Researcher: The target is an MbcA/ParS/Xre antitoxin family protein from Paenibacillus.

Its sequence is: MSDIYDIYGEKYNKDSWQKFVDIHQELYDPIDPLLKTKMSQTTIPKDIQIVLLAKLGEYTFQWIERTIPALDHQTPLSYLQTEQGTNALRAAIMRMPN

The starting nanobody is: DVQLVESGGGLVQPGGSLRLSCAASGFFYSFFPMGWFRQAPGKEREFIGAIGGRGGRTYYAISERGRFTISRDNSKNTLYLQMNSLRPEDTAVYYCAAADFLAADIRRPSEYYYWGQGTLVTVSS

Predicted complex (target, then binder):
């Protein structure tokens, strides 16, 4: 698991990620504006906010602070501290069937 | 507190059917991929199958080849395992479990946050 951060970062593809965000836009658009406002108060990049609210709704706010086995038992927030970690998180989100 | 409680286990004759239920509480159930595992005496815990959260796909271990069906009812926070054509080899304690939506390999027990206590299924004449 020590290589998880580097593996996901190497698999990140910007064009694939943008298509993935676009697919989730329709699920994001009708979401309760109060949740969108709460999300805007976080440090999460907007493209990731769209996908996370579409997939996890209100659970997002617990999820970003929990230790995640697939992220080498680190938190999503810890990944967001660097550009490489942010791209690794994007790749991890795209990779997972849900 | 998070709880997963399996039920529906018991004694069944070979060739019979059994439906297991897993009642979930204390967490945002509908957003968690859920899995079924079993552990026979003296053996390692074995993956049976899993189902994604909202509208998620099902995935089964190859060894189950159409005998088992996983379903979920998110309005009731309940996961199901329908088992048909049961064999003595299916005798085990059956566990439900909840994984993170980022699970890299849902077959691995280490991907699962929460586990039930298990329900015993015995297949015997």
């Amino acid at each position: 698991m020590s290589d998880i951060y580097d593996i996901y970062g190497e698999k990140y593809n910007k064009d694939s990620w943008q298509k993935f965000v676009d697919i989730h836009q329709e699920l994001y658009d009708p979401i309760d504006p109060l949740l969108k406002t709460k999300m805007s108060q976080t440090t999460i990049p907007k493209d990731i906010q769209i996908v996370l609210l579409a997939k996890l709704g209100e659970y997002t706010f617990q999820w970003i602070e929990r230790t995640i086995p697939a992220l080498d038992h680190q938190t999503p927030l810890s990944y967001l501290q660097t550009e490489q970690g942010t791209n690794a998180l994007r790749a991890a989100i795209m990779r997972m069937p849900n | 507190d998070v709880q997963l409680v399996e039920s529906g286990g018991g004694l069944v004759q070979p060739g019979g059917s059994l439906r297991l239920s897993c009642a979930a509480s204390g967490f945002f159930y509908s957003f968690f991929p859920m899995g079924w595992f079993r552990q026979a005496p003296g053996k390692e815990r074995e993956f049976i199958g899993a189902i994604g959260g909202r509208g998620g796909r099902t995935y089964y271990a190859i060894s189950e080849r159409g005998r088992f069906t996983i379903s979920r009812d998110n309005s009731k926070n309940t996961l199901y395992l329908q088992m048909n054509s049961l064999r003595p080899e299916d005798t085990a304690v059956y566990y439900c479990a909840a994984a993170d939506f980022l699970a890299a390999d849902i077959r691995r027990p280490s991907e699962y946050y929460y586990w039930g206590q298990g329900t015993l299924v015995t297949v015997s004449s």

Modeller: All structures and binding outcomes here are computed predictions, not measurements.

Researcher: What does Arg54→Thr do in the binder's CDR2?

Modeller: It is predicted to be severely damaging. Arg54 hydrogen-bonds to the backbone of target Ala54, whereas the mutant has no reliable binding pose. Threonine may be too short to reach, or its branching may strain the loop. The starting sequence remains the working design.

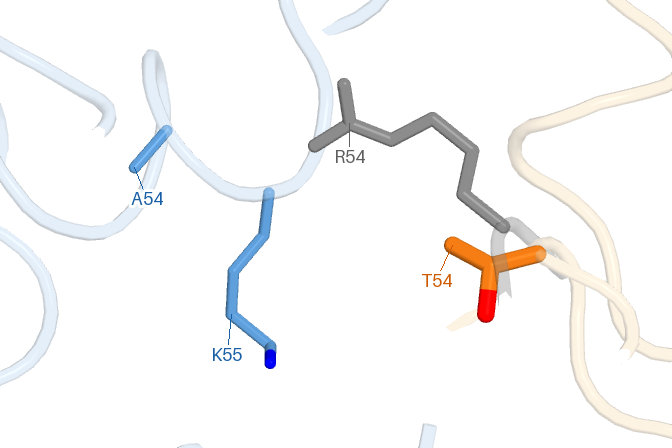
Arg54→Thr is overlaid on the earlier pose near target Ala54 and Lys55, with the old side chain gray, the new one orange and target residues blue. In every panel, a dashed line is a polar contact in that particular model; a bond that most other predictions lack is treated as absent in the text.

Researcher: And Leu102→Tyr, in CDR3?

Modeller: That is predicted to diminish binding, so leucine stays. It nestles among target Trp63, Ile68, Leu71, Ala92, Ile93 and Met96. The mutant cannot be placed with confidence, but a larger ring with a polar tip plausibly fits this hydrophobic pocket poorly.

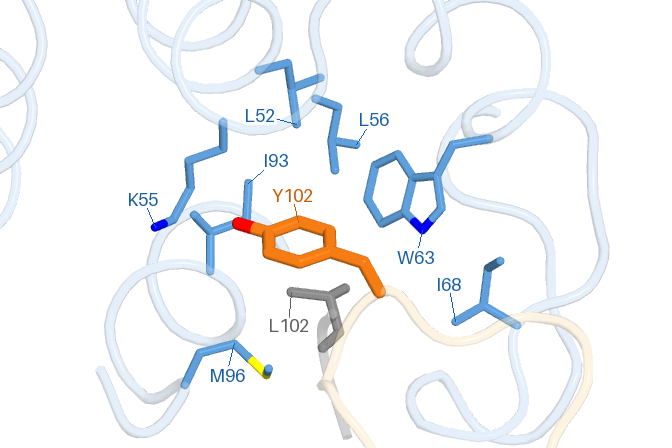
Leu102→Tyr is shown among target Leu56, Trp63, Ile68, Ile93 and Met96.

Researcher: How does Phe31→Val fare in CDR1?

Modeller: It is predicted to be advantageous and joins the working design. Phenylalanine lies against target Lys55, Leu56 and Tyr59, while valine keeps Leu56 and Tyr59. The smaller side chain may supply the useful hydrophobic contact with less crowding.

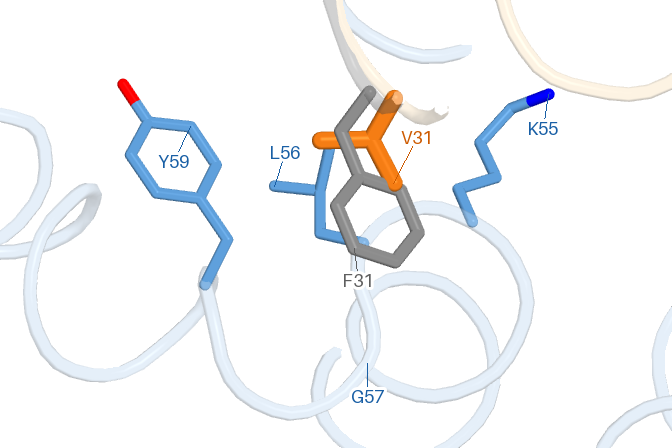
Phe31→Val appears beside target Lys55, Leu56 and Tyr59.

Researcher: What about Phe32→Tyr in CDR1 together with Tyr113→Asp in CDR3?

Modeller: The pair is predicted to be very harmful and is dropped. In the working design, Phe32 meets target Tyr59, and Tyr113 rests on target Arg66 and Pro69. No dependable pose emerges for the mutant. Either the added hydroxyl or the lost ring could be responsible.

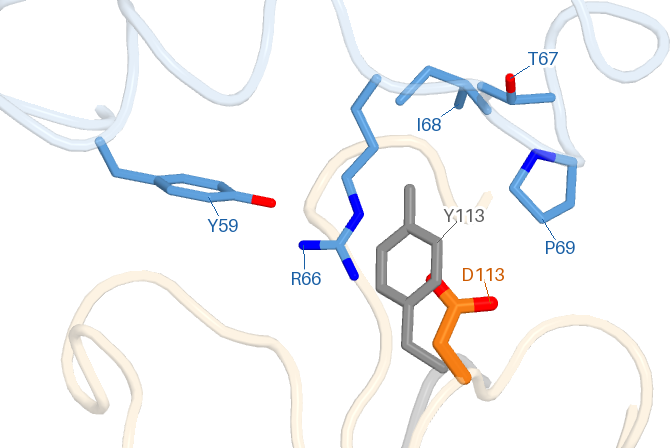
Tyr113→Asp is overlaid on the earlier pose near target Tyr59, Arg66 and Pro69.

Researcher: What happens with Gly52→Ser in CDR2?

Modeller: It is predicted to be harmless, with no real gain, so glycine stays. Gly52 only grazes Asn98, the target's last residue, while serine hydrogen-bonds to its backbone. That bond may merely repay the cost of taking the hydroxyl out of water.

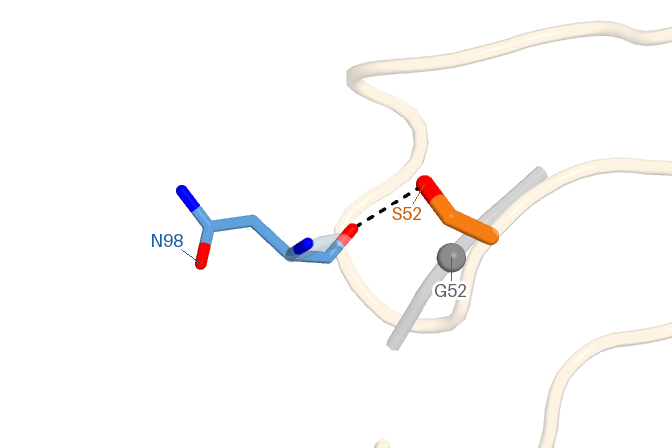
Gly52→Ser is shown with target Asn98.

Researcher: And next door, Gly53→Ser?

Modeller: This mutation is predicted to boost binding and is kept. The contacts don't explain why: glycine brushes target Asn98, and serine has no lasting contact with the target. Serine might steady the loop, since it allows fewer backbone shapes than glycine.

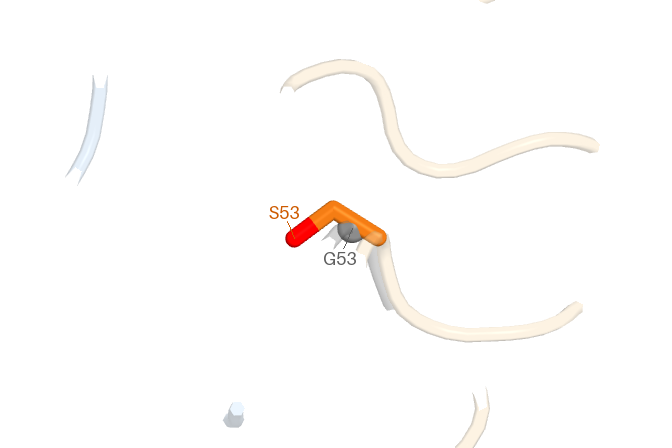
Gly53→Ser is shown with no target residue close enough to draw.

Researcher: How about Tyr113→Glu in CDR3?

Modeller: It is predicted to be damaging, and tyrosine is retained. Glutamate forms a salt bridge with target Arg66 but gives up the ring's packing against Arg66 and Pro69. A broad aromatic face seems more valuable here than a charge pair, for which water can compete.

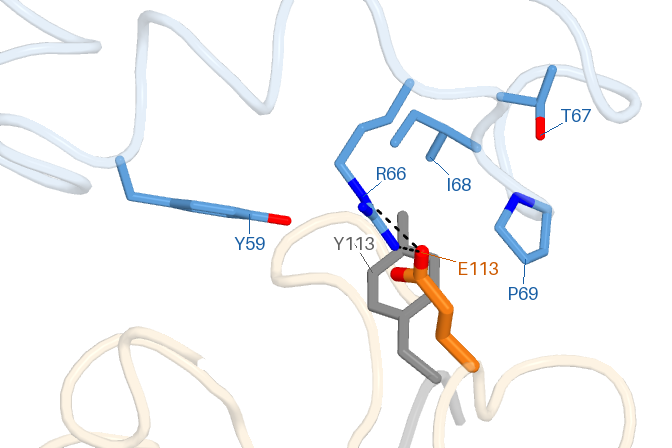
Tyr113→Glu appears near target Arg66, Ile68 and Pro69.

Researcher: Back in CDR2, what does Arg54→Asn do?

Modeller: It is predicted to be tolerated, leaving binding about level, and is not adopted. By now Arg54 only skims target Leu27 and Ala54, and asparagine just reaches target Asn98. In this version of the binder, the position apparently needs neither length nor positive charge.

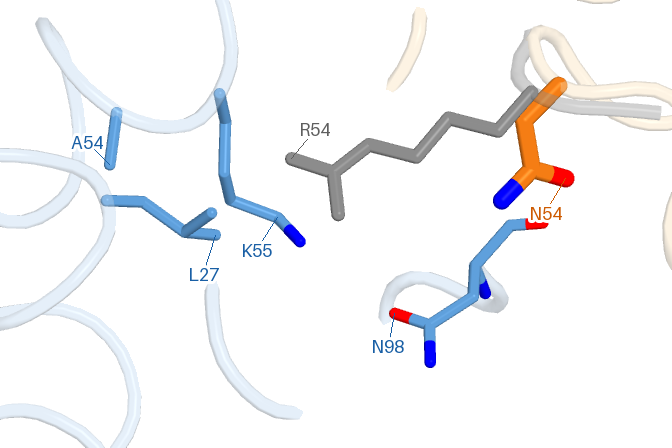
Arg54→Asn is shown with target Leu27, Ala54, Lys55 and Asn98.

Researcher: And Val31→Ala in CDR1?

Modeller: Alanine is predicted to diminish binding, so valine stays. The contact with target Tyr59 survives, but the one with Leu56 goes. Taken with the phenylalanine result, this suggests a site for a medium-sized side chain that reaches both without crowding.

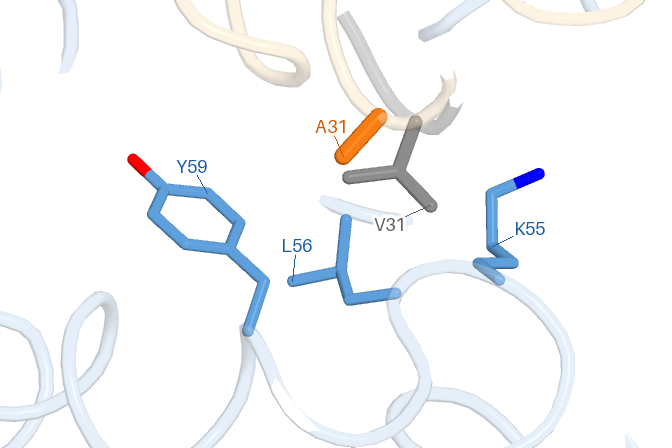
Val31→Ala appears beside target Lys55, Leu56 and Tyr59.

Researcher: What comes of Leu102→Val in CDR3?

Modeller: It is predicted to be helpful and enters the working design. Valine keeps target Trp63, Ala92 and Ile93, lets go of Ile68 and Leu71, and hydrogen-bonds through its backbone to target Arg95. Elsewhere, binder Gly56 gains a backbone-to-backbone hydrogen bond with target Asn98, the binder's own Tyr59 meets target Met96, and binder Phe101 reaches target Ile93. A shorter side chain in the pocket may let the surrounding loops settle closer.

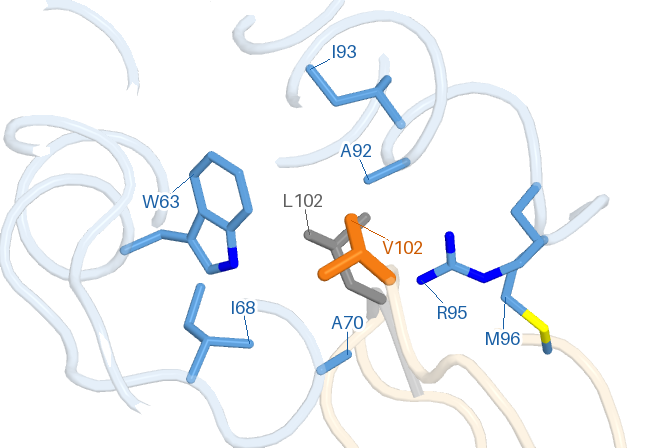
Leu102→Val is shown among target Trp63, Ile68, Ala92, Ile93 and Arg95.

Researcher: What about Asp100→Glu with Glu111→Asp, both in CDR3?

Modeller: Together they are predicted to diminish binding sharply, and neither is kept. Position 100 still lies against target Ile68 but loses its hydrogen bond to Trp63, while position 111 grazes target Pro69 and Ala70 as before. Contacts around target Pro97 and Asn98 rearrange, with binder Arg54 taking over from Gly56 in bonding to the Asn98 backbone. The lost Trp63 bond is a plausible cause, though neither mutation is isolated.

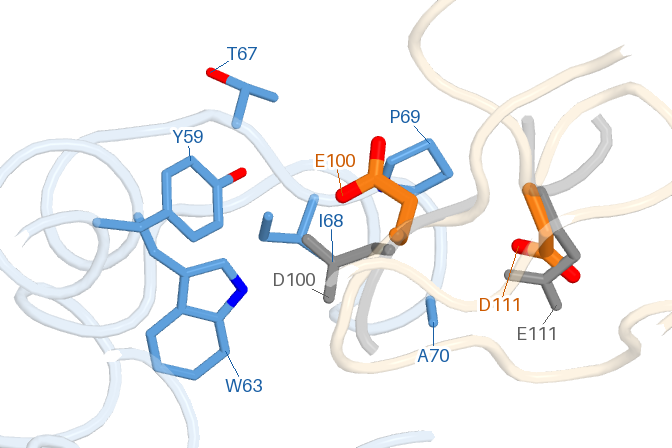
Asp100→Glu and Glu111→Asp appear with target Trp63, Ile68, Pro69 and Ala70.

Researcher: And Glu111→Leu alone?

Modeller: It is predicted to be highly damaging, so glutamate stays. Leucine packs against target Pro69, which glutamate only skims, and binder Ile106 gains target Pro97. However, binder Arg54, Arg57 and Tyr59 lose their packing on target Asn98, Pro97 and Met96, respectively. The local gain may shift the binder at the expense of its hold on the target's tail.

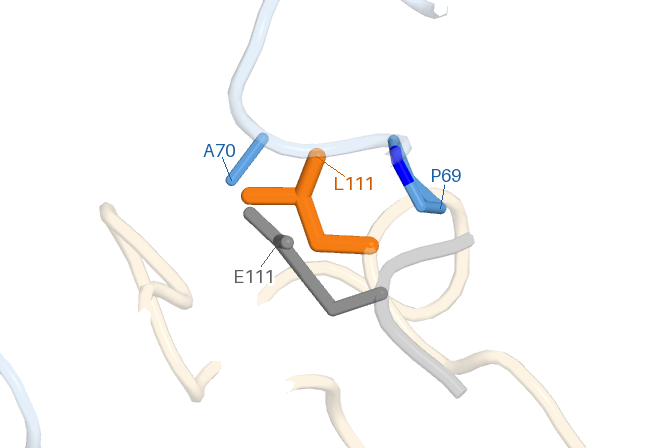
Glu111→Leu is shown beside target Pro69 and Ala70.

Researcher: How do Arg54→Pro and Arg57→Asn fare together in CDR2?

Modeller: They are predicted to be harmful and are set aside. Proline loses the packing on target Asn98, and asparagine hardly reaches target Pro97, where Arg57 rested. Binder Gly56 also loses its bond to Asn98, and binder Tyr59 leaves target Met96. A constrained backbone or a shorter reach could each loosen this loop.

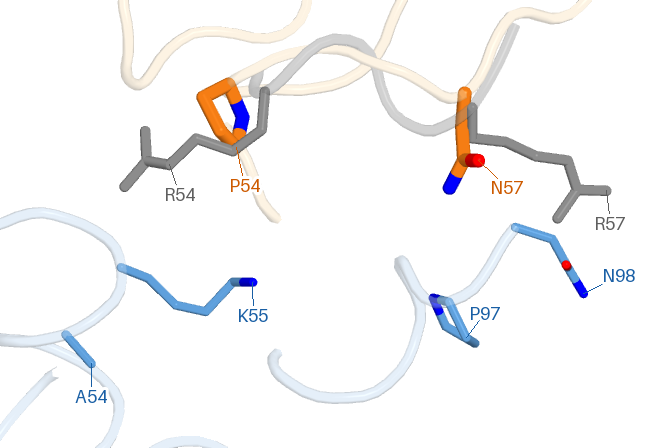
Arg54→Pro and Arg57→Asn appear with target Ala54, Lys55, Pro97 and Asn98.

Researcher: What about Ala104→Gln plus Tyr113→Asp in CDR3?

Modeller: The combination is predicted to be severely damaging and is not carried forward. Ala104 lightly touches target Tyr8, Ala70 and Arg95, and Tyr113 covers target Arg66 and Pro69. The mutant's pose is uncertain. Losing the ring probably contributes, given the Tyr113→Glu result, but glutamine's bulk may matter too.

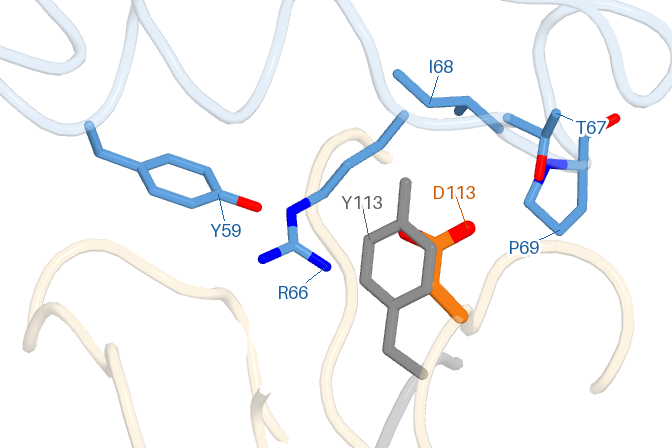
Tyr113→Asp is shown near target Arg66, Ile68 and Pro69.

Researcher: And Phe32→Gln in CDR1?

Modeller: Glutamine is predicted to diminish binding greatly, so phenylalanine remains. Its ring sits against target Tyr59, and without it no trustworthy pose emerges. A flexible polar amide is probably a poor substitute for that aromatic contact.

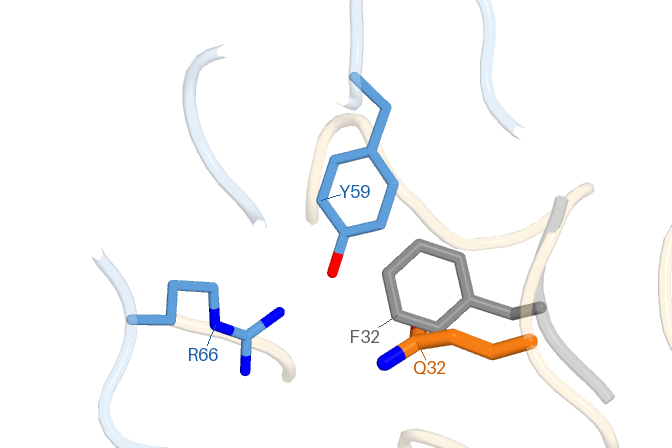
Phe32→Gln appears with target Tyr59 and Arg66.

Researcher: What happens with Val31→Phe in CDR1 and Ala104→Asp in CDR3?

Modeller: This pair is predicted to be very harmful, and the working design stands. Phe31 keeps target Leu56 and Tyr59, while Asp104 still grazes target Tyr8 and Ala70 but no longer Arg95. Binder Phe28 gains target Gln62, yet binder Arg54 and Gly56 lose their hold on target Asn98, as does binder Tyr59 on Met96. Either mutation could cause that shift.

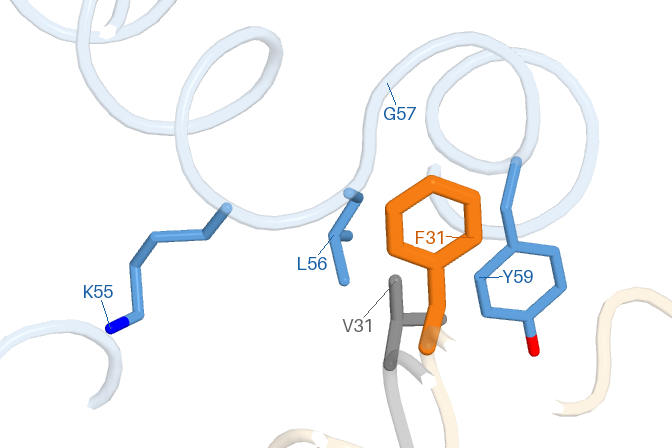
Val31→Phe from the double mutant is shown with target Lys55, Leu56 and Tyr59.

Researcher: And Val31→Phe by itself?

Modeller: It too is predicted to be strongly damaging, so valine stays. The ring adds target Lys55 to Leu56 and Tyr59, but binder Phe28 loses target Glu58, which may reflect crowding. Since phenylalanine alone does so much harm, the preceding pair says little about Asp104.

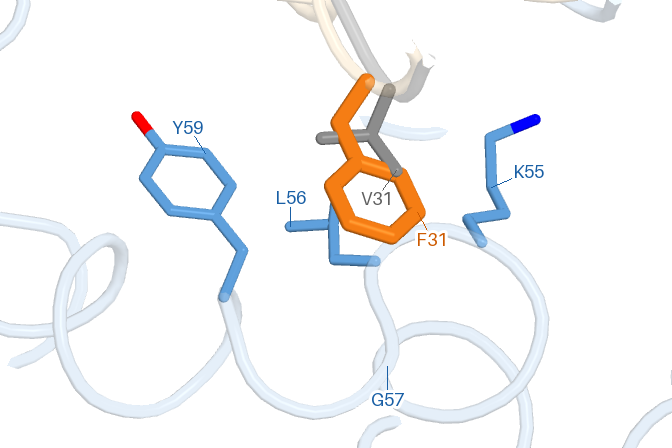
Val31→Phe alone appears beside target Lys55, Leu56 and Tyr59.

Researcher: How about Gly52→Thr with Arg54→Gln in CDR2?

Modeller: They are predicted to boost binding, and both are adopted. Where glycine only brushed target Pro97 and Asn98, threonine packs against Met96 and Pro97 and hydrogen-bonds to the Asn98 backbone. Gln54 rests on Asn98 as arginine did. Binder Tyr59 loses target Met96, and binder Ala103 loses its backbone bond to target Arg95. Threonine's methyl group may add packing that serine lacked, but the credit can't be divided between the mutations.

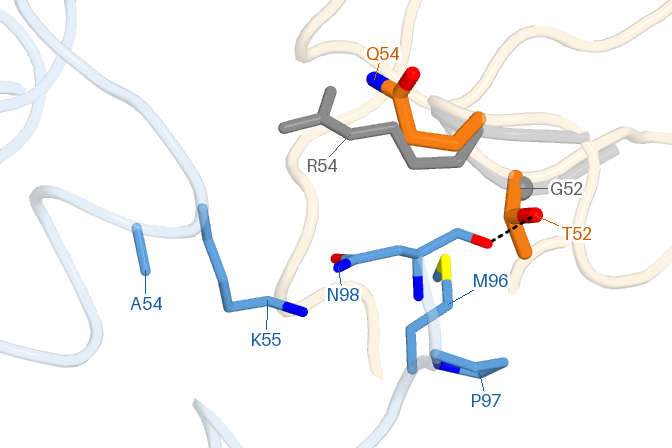
Gly52→Thr and Arg54→Gln are shown with target Met96, Pro97 and Asn98.

Researcher: What does Thr52→Pro do?

Modeller: It is predicted to be highly damaging, so threonine is retained. Proline touches target Asn98 but has no hydroxyl for the hydrogen bond, and it loses Met96 and Pro97. Binder Pro33 also leaves Met96, while binder Gln54 and Gly56 lose their interactions with Asn98. The rigid ring may distort the loop.

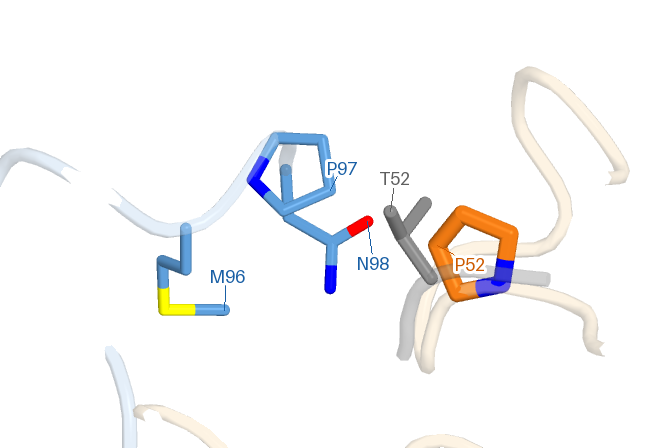
Thr52→Pro appears beside target Met96, Pro97 and Asn98.

Researcher: Which design is best overall?

Modeller: The one carrying Phe31→Val, Gly52→Thr, Gly53→Ser, Arg54→Gln and Leu102→Val. It is predicted to bind far better than the start, with a confidently modelled interface.

Its sequence is: DVQLVESGGGLVQPGGSLRLSCAASGFFYSVFPMGWFRQAPGKEREFIGAITSQGGRTYYAISERGRFTISRDNSKNTLYLQMNSLRPEDTAVYYCAAADFVAADIRRPSEYYYWGQGTLVTVSS

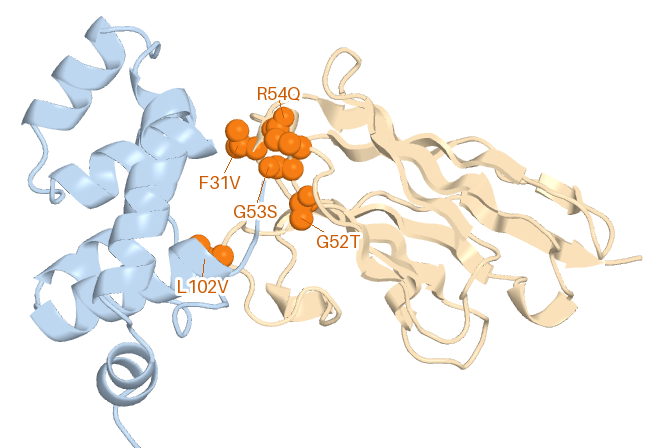
The whole final complex shows the target in pale blue and the binder in pale orange, with side chains that differ from the start as orange spheres.

Researcher: What does this target want from a binder?

Modeller: The predictions favor a hydrophobic CDR3 core, with binder Phe101 and a compact Val102 against target Trp63 and Ile93, and binder Asp100 hydrogen-bonding to Trp63. Nearby, an aromatic Tyr113 covers target Arg66 and Pro69, while binder Tyr114 hydrogen-bonds to Arg66. In CDR1, the rings of Phe28 and Phe32 and a medium-sized Val31 gather around target Tyr59.

The target's tail, Met96 to Asn98, is held by binder Thr52, Gln54, Arg57 and the Gly56 backbone, with Pro33 and Ile106 alongside. Serine is favored at binder position 53 and glutamate at 111, despite little direct contact.

In the binder, the predictions argue against phenylalanine or alanine at 31, glutamine at 32, proline at 52, threonine at 54, tyrosine at 102, leucine at 111 and an acid at 113. They favor side chains sized so that the loops can meet the target's helices and its tail together.